Interviewer: The target is the bacterial proteinase inhibitor I4 serpin: MKYIPIIAMALAIGVQAQPAKPVTPAQVNHKYLKAFPKATEGKTRYVIVLPDKTRAEEGAFKVELIVGRMMDTDGVNRMFIGGKLEAKPLKGWGFTYYEAQLGPAASTLIGVPPGTPPVHKFVQGPSQLIRYNSRIPIVVYVSKGAEVRYRIWSATPETKKAAKN

The starting design is an 80-residue minibinder: DDDDDDDYEYEDRVVALLDVAEAARKREPAGGSGKFSSAARRLLDAREKILEPDDPSFLREFLESITDDELEQLLRELSD

In silico complex, binder last:
């Protein structure tokens, strides 16, 4: 009547072949998160904690911050979401936080045959390249139902000279 | 205007101050026998307030009381 070892349960999950949603980011914590207020009603707060890098290393990287929404789409038309993504300073602390406001979705107007099954996918809205700062969490406030994703960009260390002409 | 860049510089100075105060918390300087600069003594005395400020304006006031060179020196003296 005692419990069973947890490891066997992990192996007993026959993988349901789910699309590669990259994620179950569990609870994320950071010592400076205390500076950031909780989301107000109707908003959701998202937090990204970047892997540590030295200040010198951080100069070679950027973070692409992307806000959007999972939506049922027709699978044929390209869709996008308007709106804005703004960086703002916290009073007192001076840390940067982000707010996004999503506008309406828009699409191309390709005809879709009747009976075409819907495709549930992430539709991108506003995005921004921000500096890589691993000392501070990236904190984004969005309307309920929106999601935040990110991508890391890196540069080669060498520059090349442009031709004068 | 360079004024829009001041918040990034301030943000970096706040992080540096917090890093030094955290390092200073792990080190208990031997009282009296070590020589510390005036800035280092002020930081050691204020480290708990820096790490847990009742009013975050304290952080700005502390940073205004030291130079960037002093902050860099604190990082060298207290972060190891």
């Amino acid at each position: 009547m005692k419990y069973i070892p947890i490891i066997a349960m992990a192996l007993a999950i026959g993988v349901q072949a789910q699309p590669a949603k990259p994620v179950t980011p569990a609870q994320v914590n950071h010592k400076y998160l205390k500076a950031f207020p909780k989301a107000t009603e109707g908003k959701t707060r998202y937090v990204i904690v970047l892997p540590d890098k030295t200040r010198a290393e951080e100069g070679a990287f950027k973070v692409e911050l992307i806000v959007g929404r999972m939506m049922d789409t027709d699978g044929v038309n390209r869709m996008f979401i308007g709106g804005k993504l703004e960086a703002k300073p916290l009073k007192g602390w001076g840390f940067t936080y982000y707010e996004a406001q999503l506008g309406p979705a828009a699409s191309t107007l390709i005809g879709v045959p009747p009976g075409t099954p819907p495709v549930h996918k992430f539709v991108q809205g506003p995005s921004q390249l921000i500096r890589y700062n691993s000392r501070i969490p990236i904190v984004v406030y969005v309307s309920k139902g929106a999601e935040v994703r990110y991508r890391i960009w890196s540069a080669t260390p060498e520059t090349k000279k442009a031709a004068k002409n | 205007d360079d004024d829009d860049d001041d918040d990034y510089e301030y943000e970096d100075r706040v992080v540096a101050l917090l890093d030094v105060a955290e390092a200073a918390r792990k080190r208990e300087p031997a009282g009296g026998s070590g020589k510390f600069s005036s800035a280092a003594r002020r930081l050691l005395d204020a480290r708990e307030k820096i790490l847990e400020p009742d009013d975050p304006s304290f952080l700005r006031e502390f940073l205004e009381s030291i130079t960037d060179d002093e902050l860099e020196q604190l990082l060298r003296e207290l972060s190891d």

Where do they meet?

Designer: The binder's first helix lies against target Gly94, Phe95 and Thr96, near target Tyr32, Arg55, Arg131 and Arg135. A binder loop and the third helix meet target Trp93. All structures and binding outcomes here are computational estimates, and none has been measured.

Interviewer: What does mutating the binder with Pro56→Ser + Leu59→Lys do?

Designer: Predicted binding is greatly reduced. Both original residues rest against target Trp93, with Pro56 also touching target Gly92, and the variant has no reliable placement. Polar replacements probably suit that aromatic ring poorly, though their effects cannot be separated.

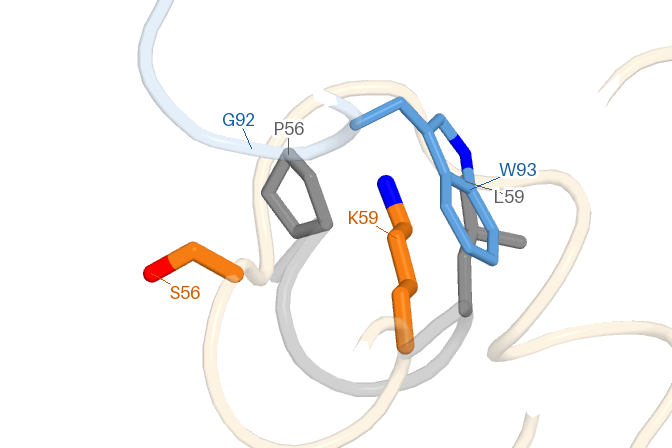
Pro56→Ser + Leu59→Lys beside target Gly92 and Trp93, with old side chains gray, new ones orange and target residues blue. Throughout, dashed lines are the polar contacts of just the one model drawn; the text counts only contacts that most of the models share.

Interviewer: And Glu11→Lys + Leu18→Val + Leu51→Met?

Designer: It is far inferior by the score, with no dependable complex. Binder Glu11 hydrogen-bonds to target Thr96 and forms a salt bridge with target Arg131, which lysine might repel. Binder Leu18 touches target Tyr32, and binder Leu51's backbone bonds to target Lys34, so those mutations may contribute.

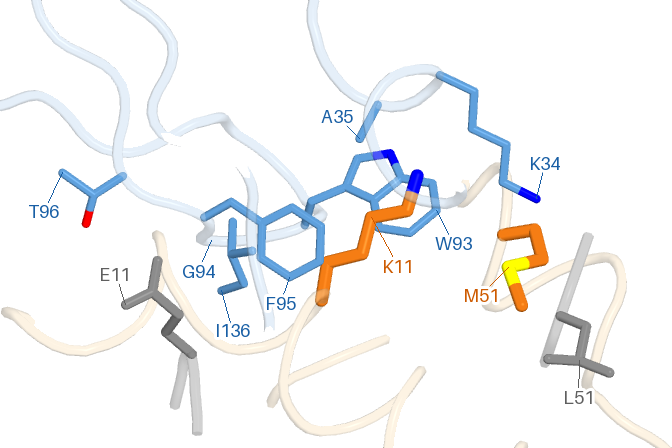
Glu11→Lys + Leu51→Met overlaid on the earlier pose, near target Lys34, Phe95 and Thr96.

Interviewer: What about Glu11→Asp + Glu52→Asn?

Designer: The pair is predicted to be severely damaging, leaving the docking uncertain. Aspartate keeps the charge but may be too short to reach both Thr96 and Arg131 on the target. Asparagine also removes the charge that paired binder Glu52 with target Lys34.

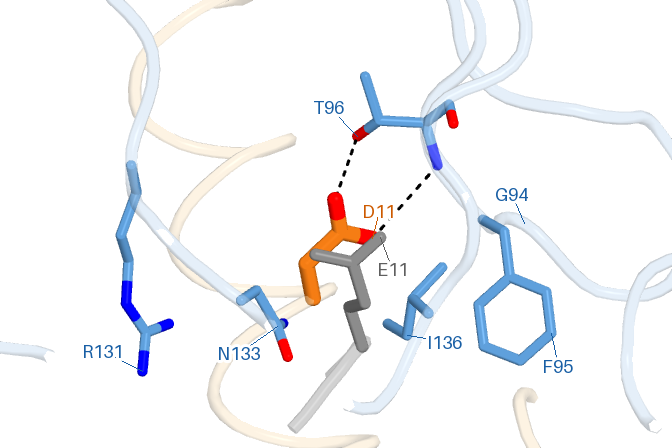
Glu11→Asp near target Phe95, Thr96 and Arg131.

Interviewer: How does Glu11→Arg + Leu51→Asn + Pro53→Ala fare?

Designer: It is expected to reduce affinity sharply, and no clear binding mode emerges. Arginine would put positive charge near target Arg131, while alanine removes a proline ring that lies against target Trp93. Any of the mutations could be responsible.

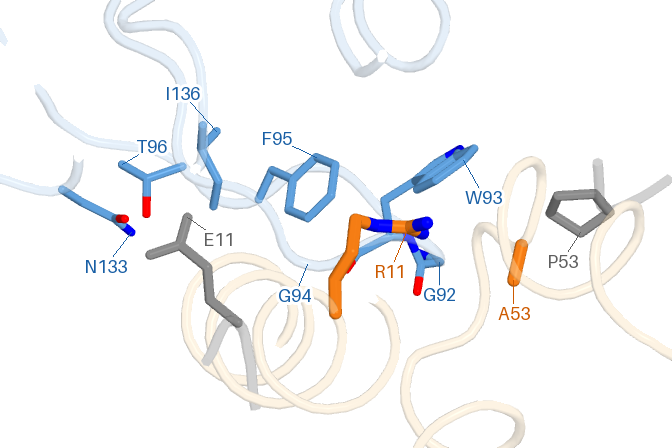
Glu11→Arg + Pro53→Ala overlaid on the earlier pose, near target Trp93, Phe95 and Thr96.

Interviewer: What happens with Ala16→Asp?

Designer: Predicted binding is improved, making this the running best. Alanine has no stable partner, whereas aspartate forms a salt bridge from the first helix to target Arg135. An added acid seems to complement this arginine-rich surface.

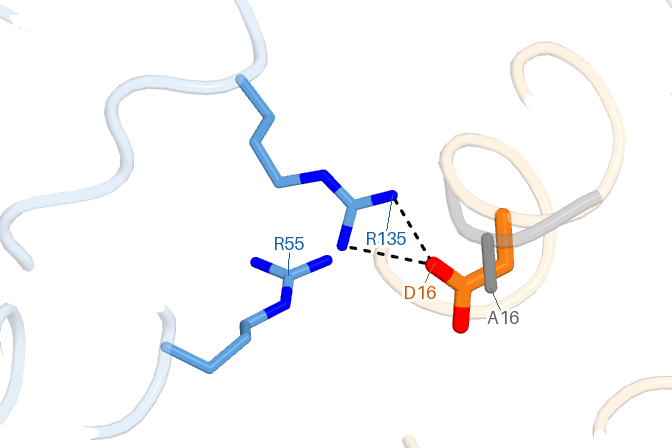
Ala16→Asp with target Arg55 and Arg135.

Interviewer: On that background, Tyr8→Phe + Asp19→Glu + Glu22→Asp?

Designer: This is superior by the score, and all three join the running best. Binder Phe8 leans on target Arg131, where tyrosine had no lasting contact. Binder position 19 keeps its bridge to target Arg135 but loses target Lys31 and Tyr32, and position 22 also loses that lysine. The new packing may outweigh these losses, but no mutation is isolated.

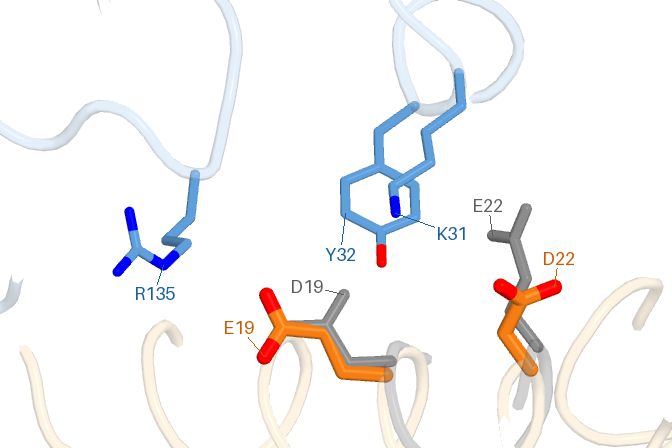
Asp19→Glu + Glu22→Asp with target Lys31, Tyr32 and Arg135.

Interviewer: And Phe8→Leu?

Designer: It is predicted to be tolerated, with no real gain, so phenylalanine stays. Leucine gives up the contact with target Arg131 and only grazes target Thr96, suggesting that the aromatic ring is dispensable.

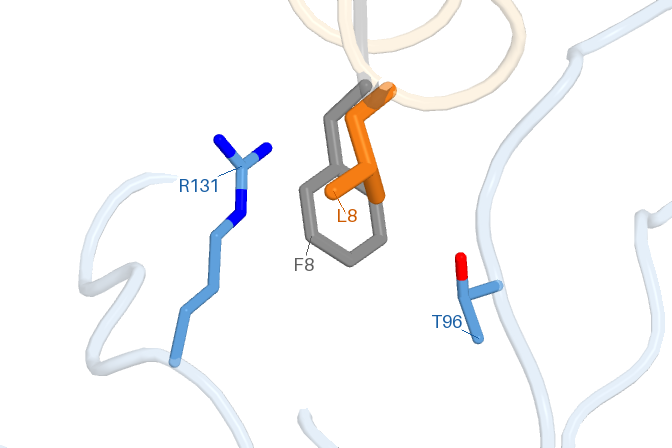
Phe8→Leu with target Thr96 and Arg131.

Interviewer: What comes of Asp5→Lys + Leu18→Ile + Leu59→Phe?

Designer: Predicted binding is reduced. Binder Leu18 now touches target Tyr32, Trp93 and Phe95, and isoleucine loses Phe95, perhaps because it branches differently. Binder Val15 gains target Tyr32 and Ile136, evidently without compensating. Binder Phe59 still meets target Trp93 and position 5 remains unengaged, although neither mutation can be cleared.

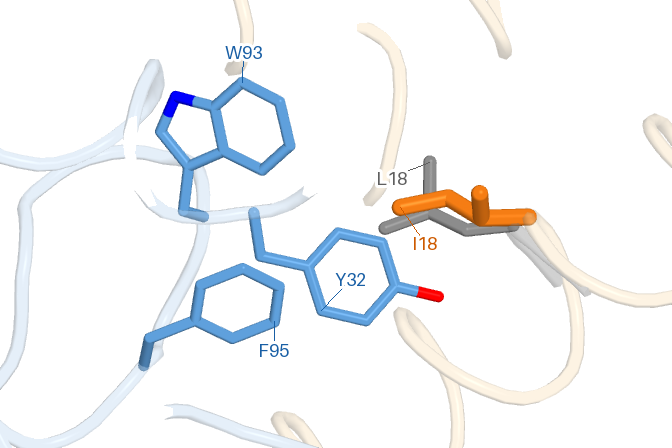
Leu18→Ile with target Tyr32, Trp93 and Phe95.

Interviewer: How about Asp12→Leu + Leu18→Phe + Leu51→Phe?

Designer: That trial is far inferior by the score and yields no trustworthy arrangement. Leucine cannot make binder Asp12's salt bridges to target Arg55 and Arg131. Phenylalanine might also crowd the target aromatics around binder position 18, while binder Leu51 only brushes target Lys34 beforehand.

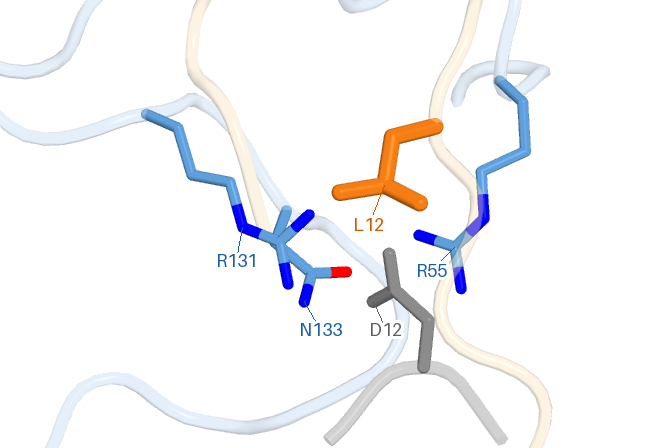
Asp12→Leu overlaid on the earlier pose, near target Arg55, Arg131 and Asn133.

Interviewer: What does Asp16→Val do?

Designer: It is expected to reduce affinity. In the running best, this aspartate only skims target Arg55; valine has no steady partner, though binder Val15 gains target Ile136. Direct contacts explain little here, but longer-range attraction to the target's arginines may be lost.

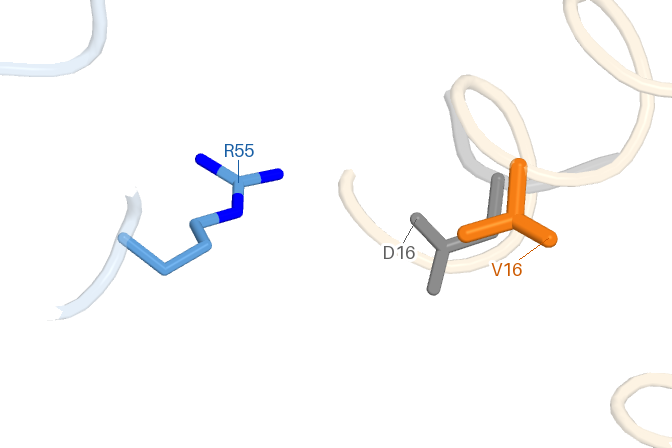
Asp16→Val with target Arg55.

Interviewer: And Phe8→Asp + Pro53→Glu?

Designer: Together they are predicted to be highly damaging, and the binder cannot be placed with confidence. They remove the rings that contact target Arg131 and Trp93, respectively. Glutamate may be a poor neighbour for the tryptophan, but this trial cannot apportion the loss.

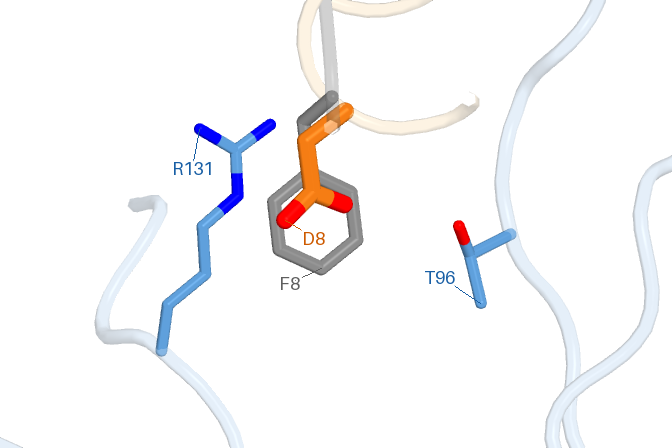
Phe8→Asp with target Thr96 and Arg131.

Interviewer: What about Glu11→Thr + Glu19→Trp?

Designer: Predicted binding is steeply reduced, with no settled complex. These binder glutamates pair with target Arg131 and Arg135, respectively, and neither replacement is charged. Threonine may also fall short of target Thr96.

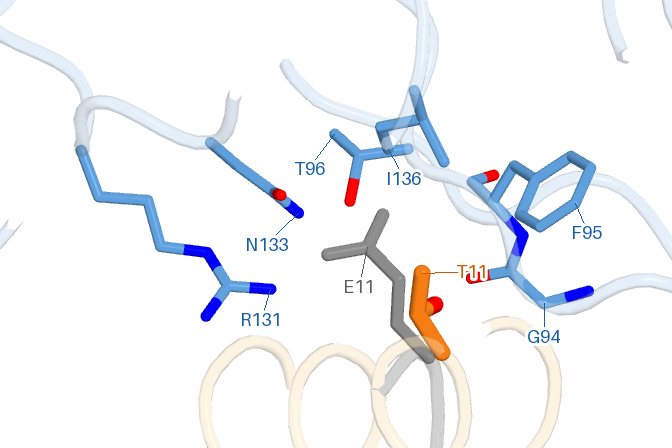
Glu11→Thr overlaid on the earlier pose, near target Phe95, Thr96 and Arg131.

Interviewer: And Asp5→Tyr?

Designer: Predicted binding is essentially unchanged, so aspartate stays. Neither side chain at this binder loop position holds a contact with the target, which probably explains the indifference.

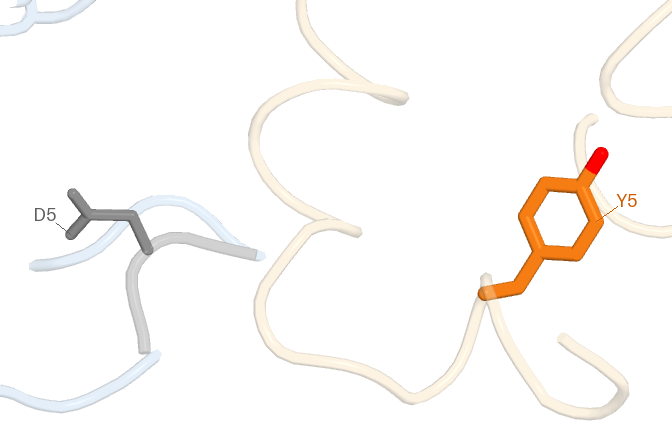
Asp5→Tyr, with the old binder overlaid on the new pose and no target residue close enough to draw.

Interviewer: How does Phe8→Leu + Glu11→Ser + Pro53→Val compare?

Designer: It is far inferior by the score, and its placement is unresolved. Phe8→Leu alone is tolerated, so suspicion falls on the others. Serine probably cannot span target Thr96 and Arg131, and valine may not reproduce proline's fit against target Trp93.

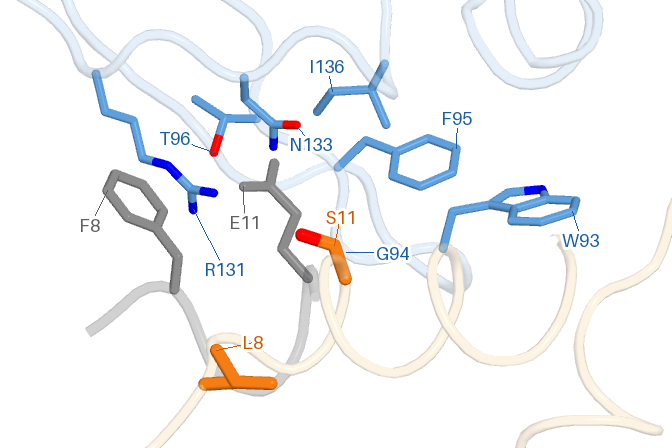
Glu11→Ser + Phe8→Leu near target Phe95, Thr96 and Arg131.

Interviewer: What of Val15→Tyr + Leu51→Glu + Ser57→Gln?

Designer: A large reduction in affinity is expected, with no credible docking. Binder Val15 sits against target Arg135, where tyrosine might be too bulky. Binder Leu51 and Ser57 make only glancing contact with target Lys34 and Gly92, but replacing them could disturb the binder's own helices.

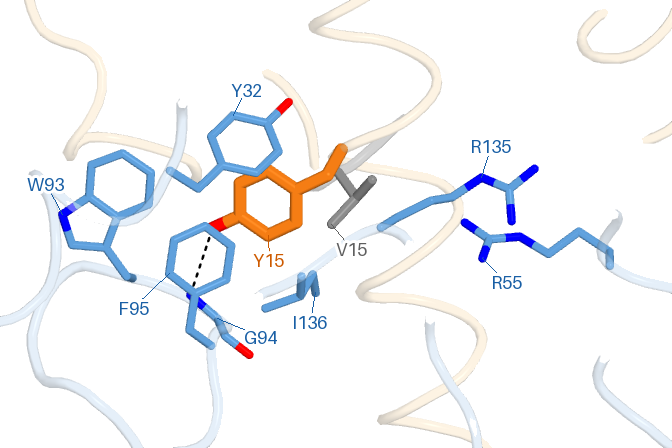
Val15→Tyr near target Tyr32, Phe95, Arg135 and Ile136.

Interviewer: And Pro53→Leu by itself?

Designer: It is predicted to be strongly damaging. Leucine loses proline's contact with target Trp93. Binder Val14 also loses that tryptophan, and binder Glu52 loses target Lys34, although binder Asp22 gains a bridge to target Lys31. Proline's rigid ring may hold the loop in a shape that supports the wider interface.

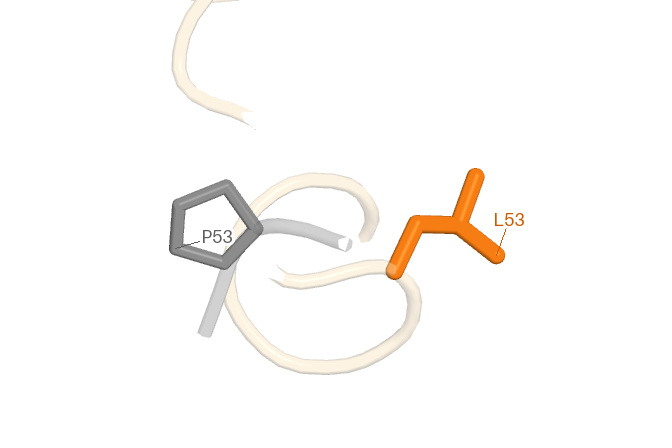
Pro53→Leu, with the old binder overlaid on the new pose and no target residue close enough to draw.

Interviewer: What does Pro56→Phe give?

Designer: Predicted binding is greatly reduced, and no reliable complex forms. This third-helix proline nestles against target Gly92 and Trp93. Since phenylalanine is also nonpolar, compact size or backbone geometry probably matters here.

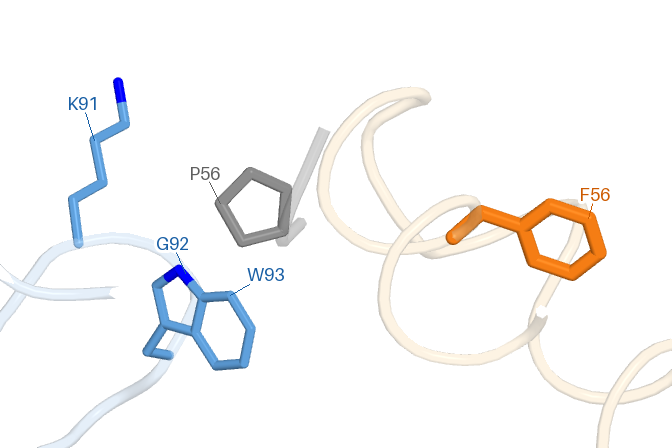
Pro56→Phe overlaid on the earlier pose, near target Lys91, Gly92 and Trp93.

Interviewer: And Asp6→Thr + Phe8→Asp?

Designer: The pair is predicted to be advantageous and joins the running best. Binder loop position 6, previously unengaged, now lies against target Ala87, Lys88, Pro89 and Thr96. Binder Asp8 keeps contact with target Arg131 and adds a salt bridge. Either could drive the gain, and the result points to Pro53→Glu as the likely problem in the earlier pairing.

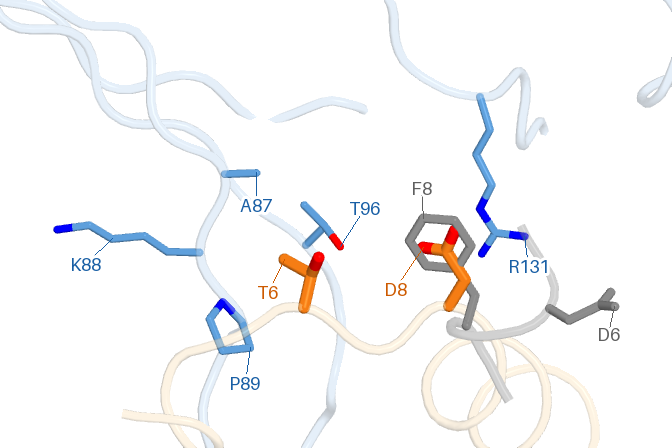
Asp6→Thr + Phe8→Asp, with the old binder overlaid on the new pose, near target Ala87, Lys88, Pro89, Thr96 and Arg131.

Interviewer: Which design is best overall?

Designer: The one carrying Asp6→Thr + Tyr8→Asp + Ala16→Asp + Asp19→Glu + Glu22→Asp. It is far superior to the start by the score, with a confidently predicted interface. Its sequence is: DDDDDTDDEYEDRVVDLLEVADAARKREPAGGSGKFSSAARRLLDAREKILEPDDPSFLREFLESITDDELEQLLRELSD

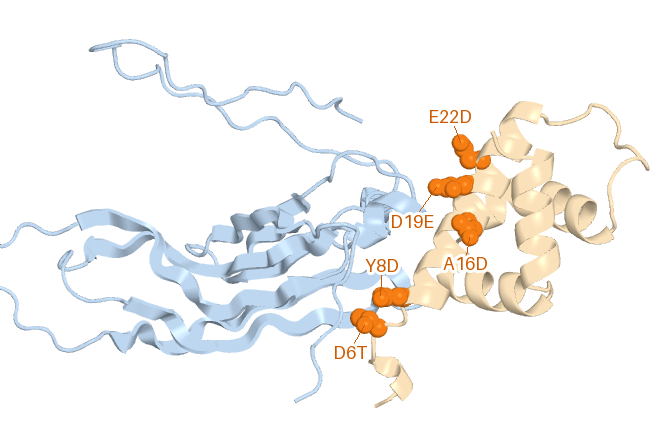
The final complex, with the target pale blue, the binder pale orange and side chains that differ from the start as orange spheres.

Interviewer: What does this target want from a binder?

Designer: The predictions favor an acidic helix facing the target's arginines: binder Asp8, Glu11 and Asp12 pair with target Arg131, binder Asp16 with target Arg55, and binder Glu19 with target Arg135. Binder Glu11 also bonds to the backbone and side chain of target Thr96. Every variant replacing it fares much worse, though always alongside other mutations. Binder position 8 is more permissive, and threonine at position 6 extends the packing.

They also favor closely fitted nonpolar side chains around target Trp93 and Phe95, supplied by binder Val14, Leu18, Pro53, Pro56 and Leu59. They argue most directly against larger hydrophobic residues at either proline and against valine at position 16. More tentatively, they discourage shortening or reversing the charge of binder Glu11, removing the acid at position 12, and putting polar side chains against the target's tryptophan.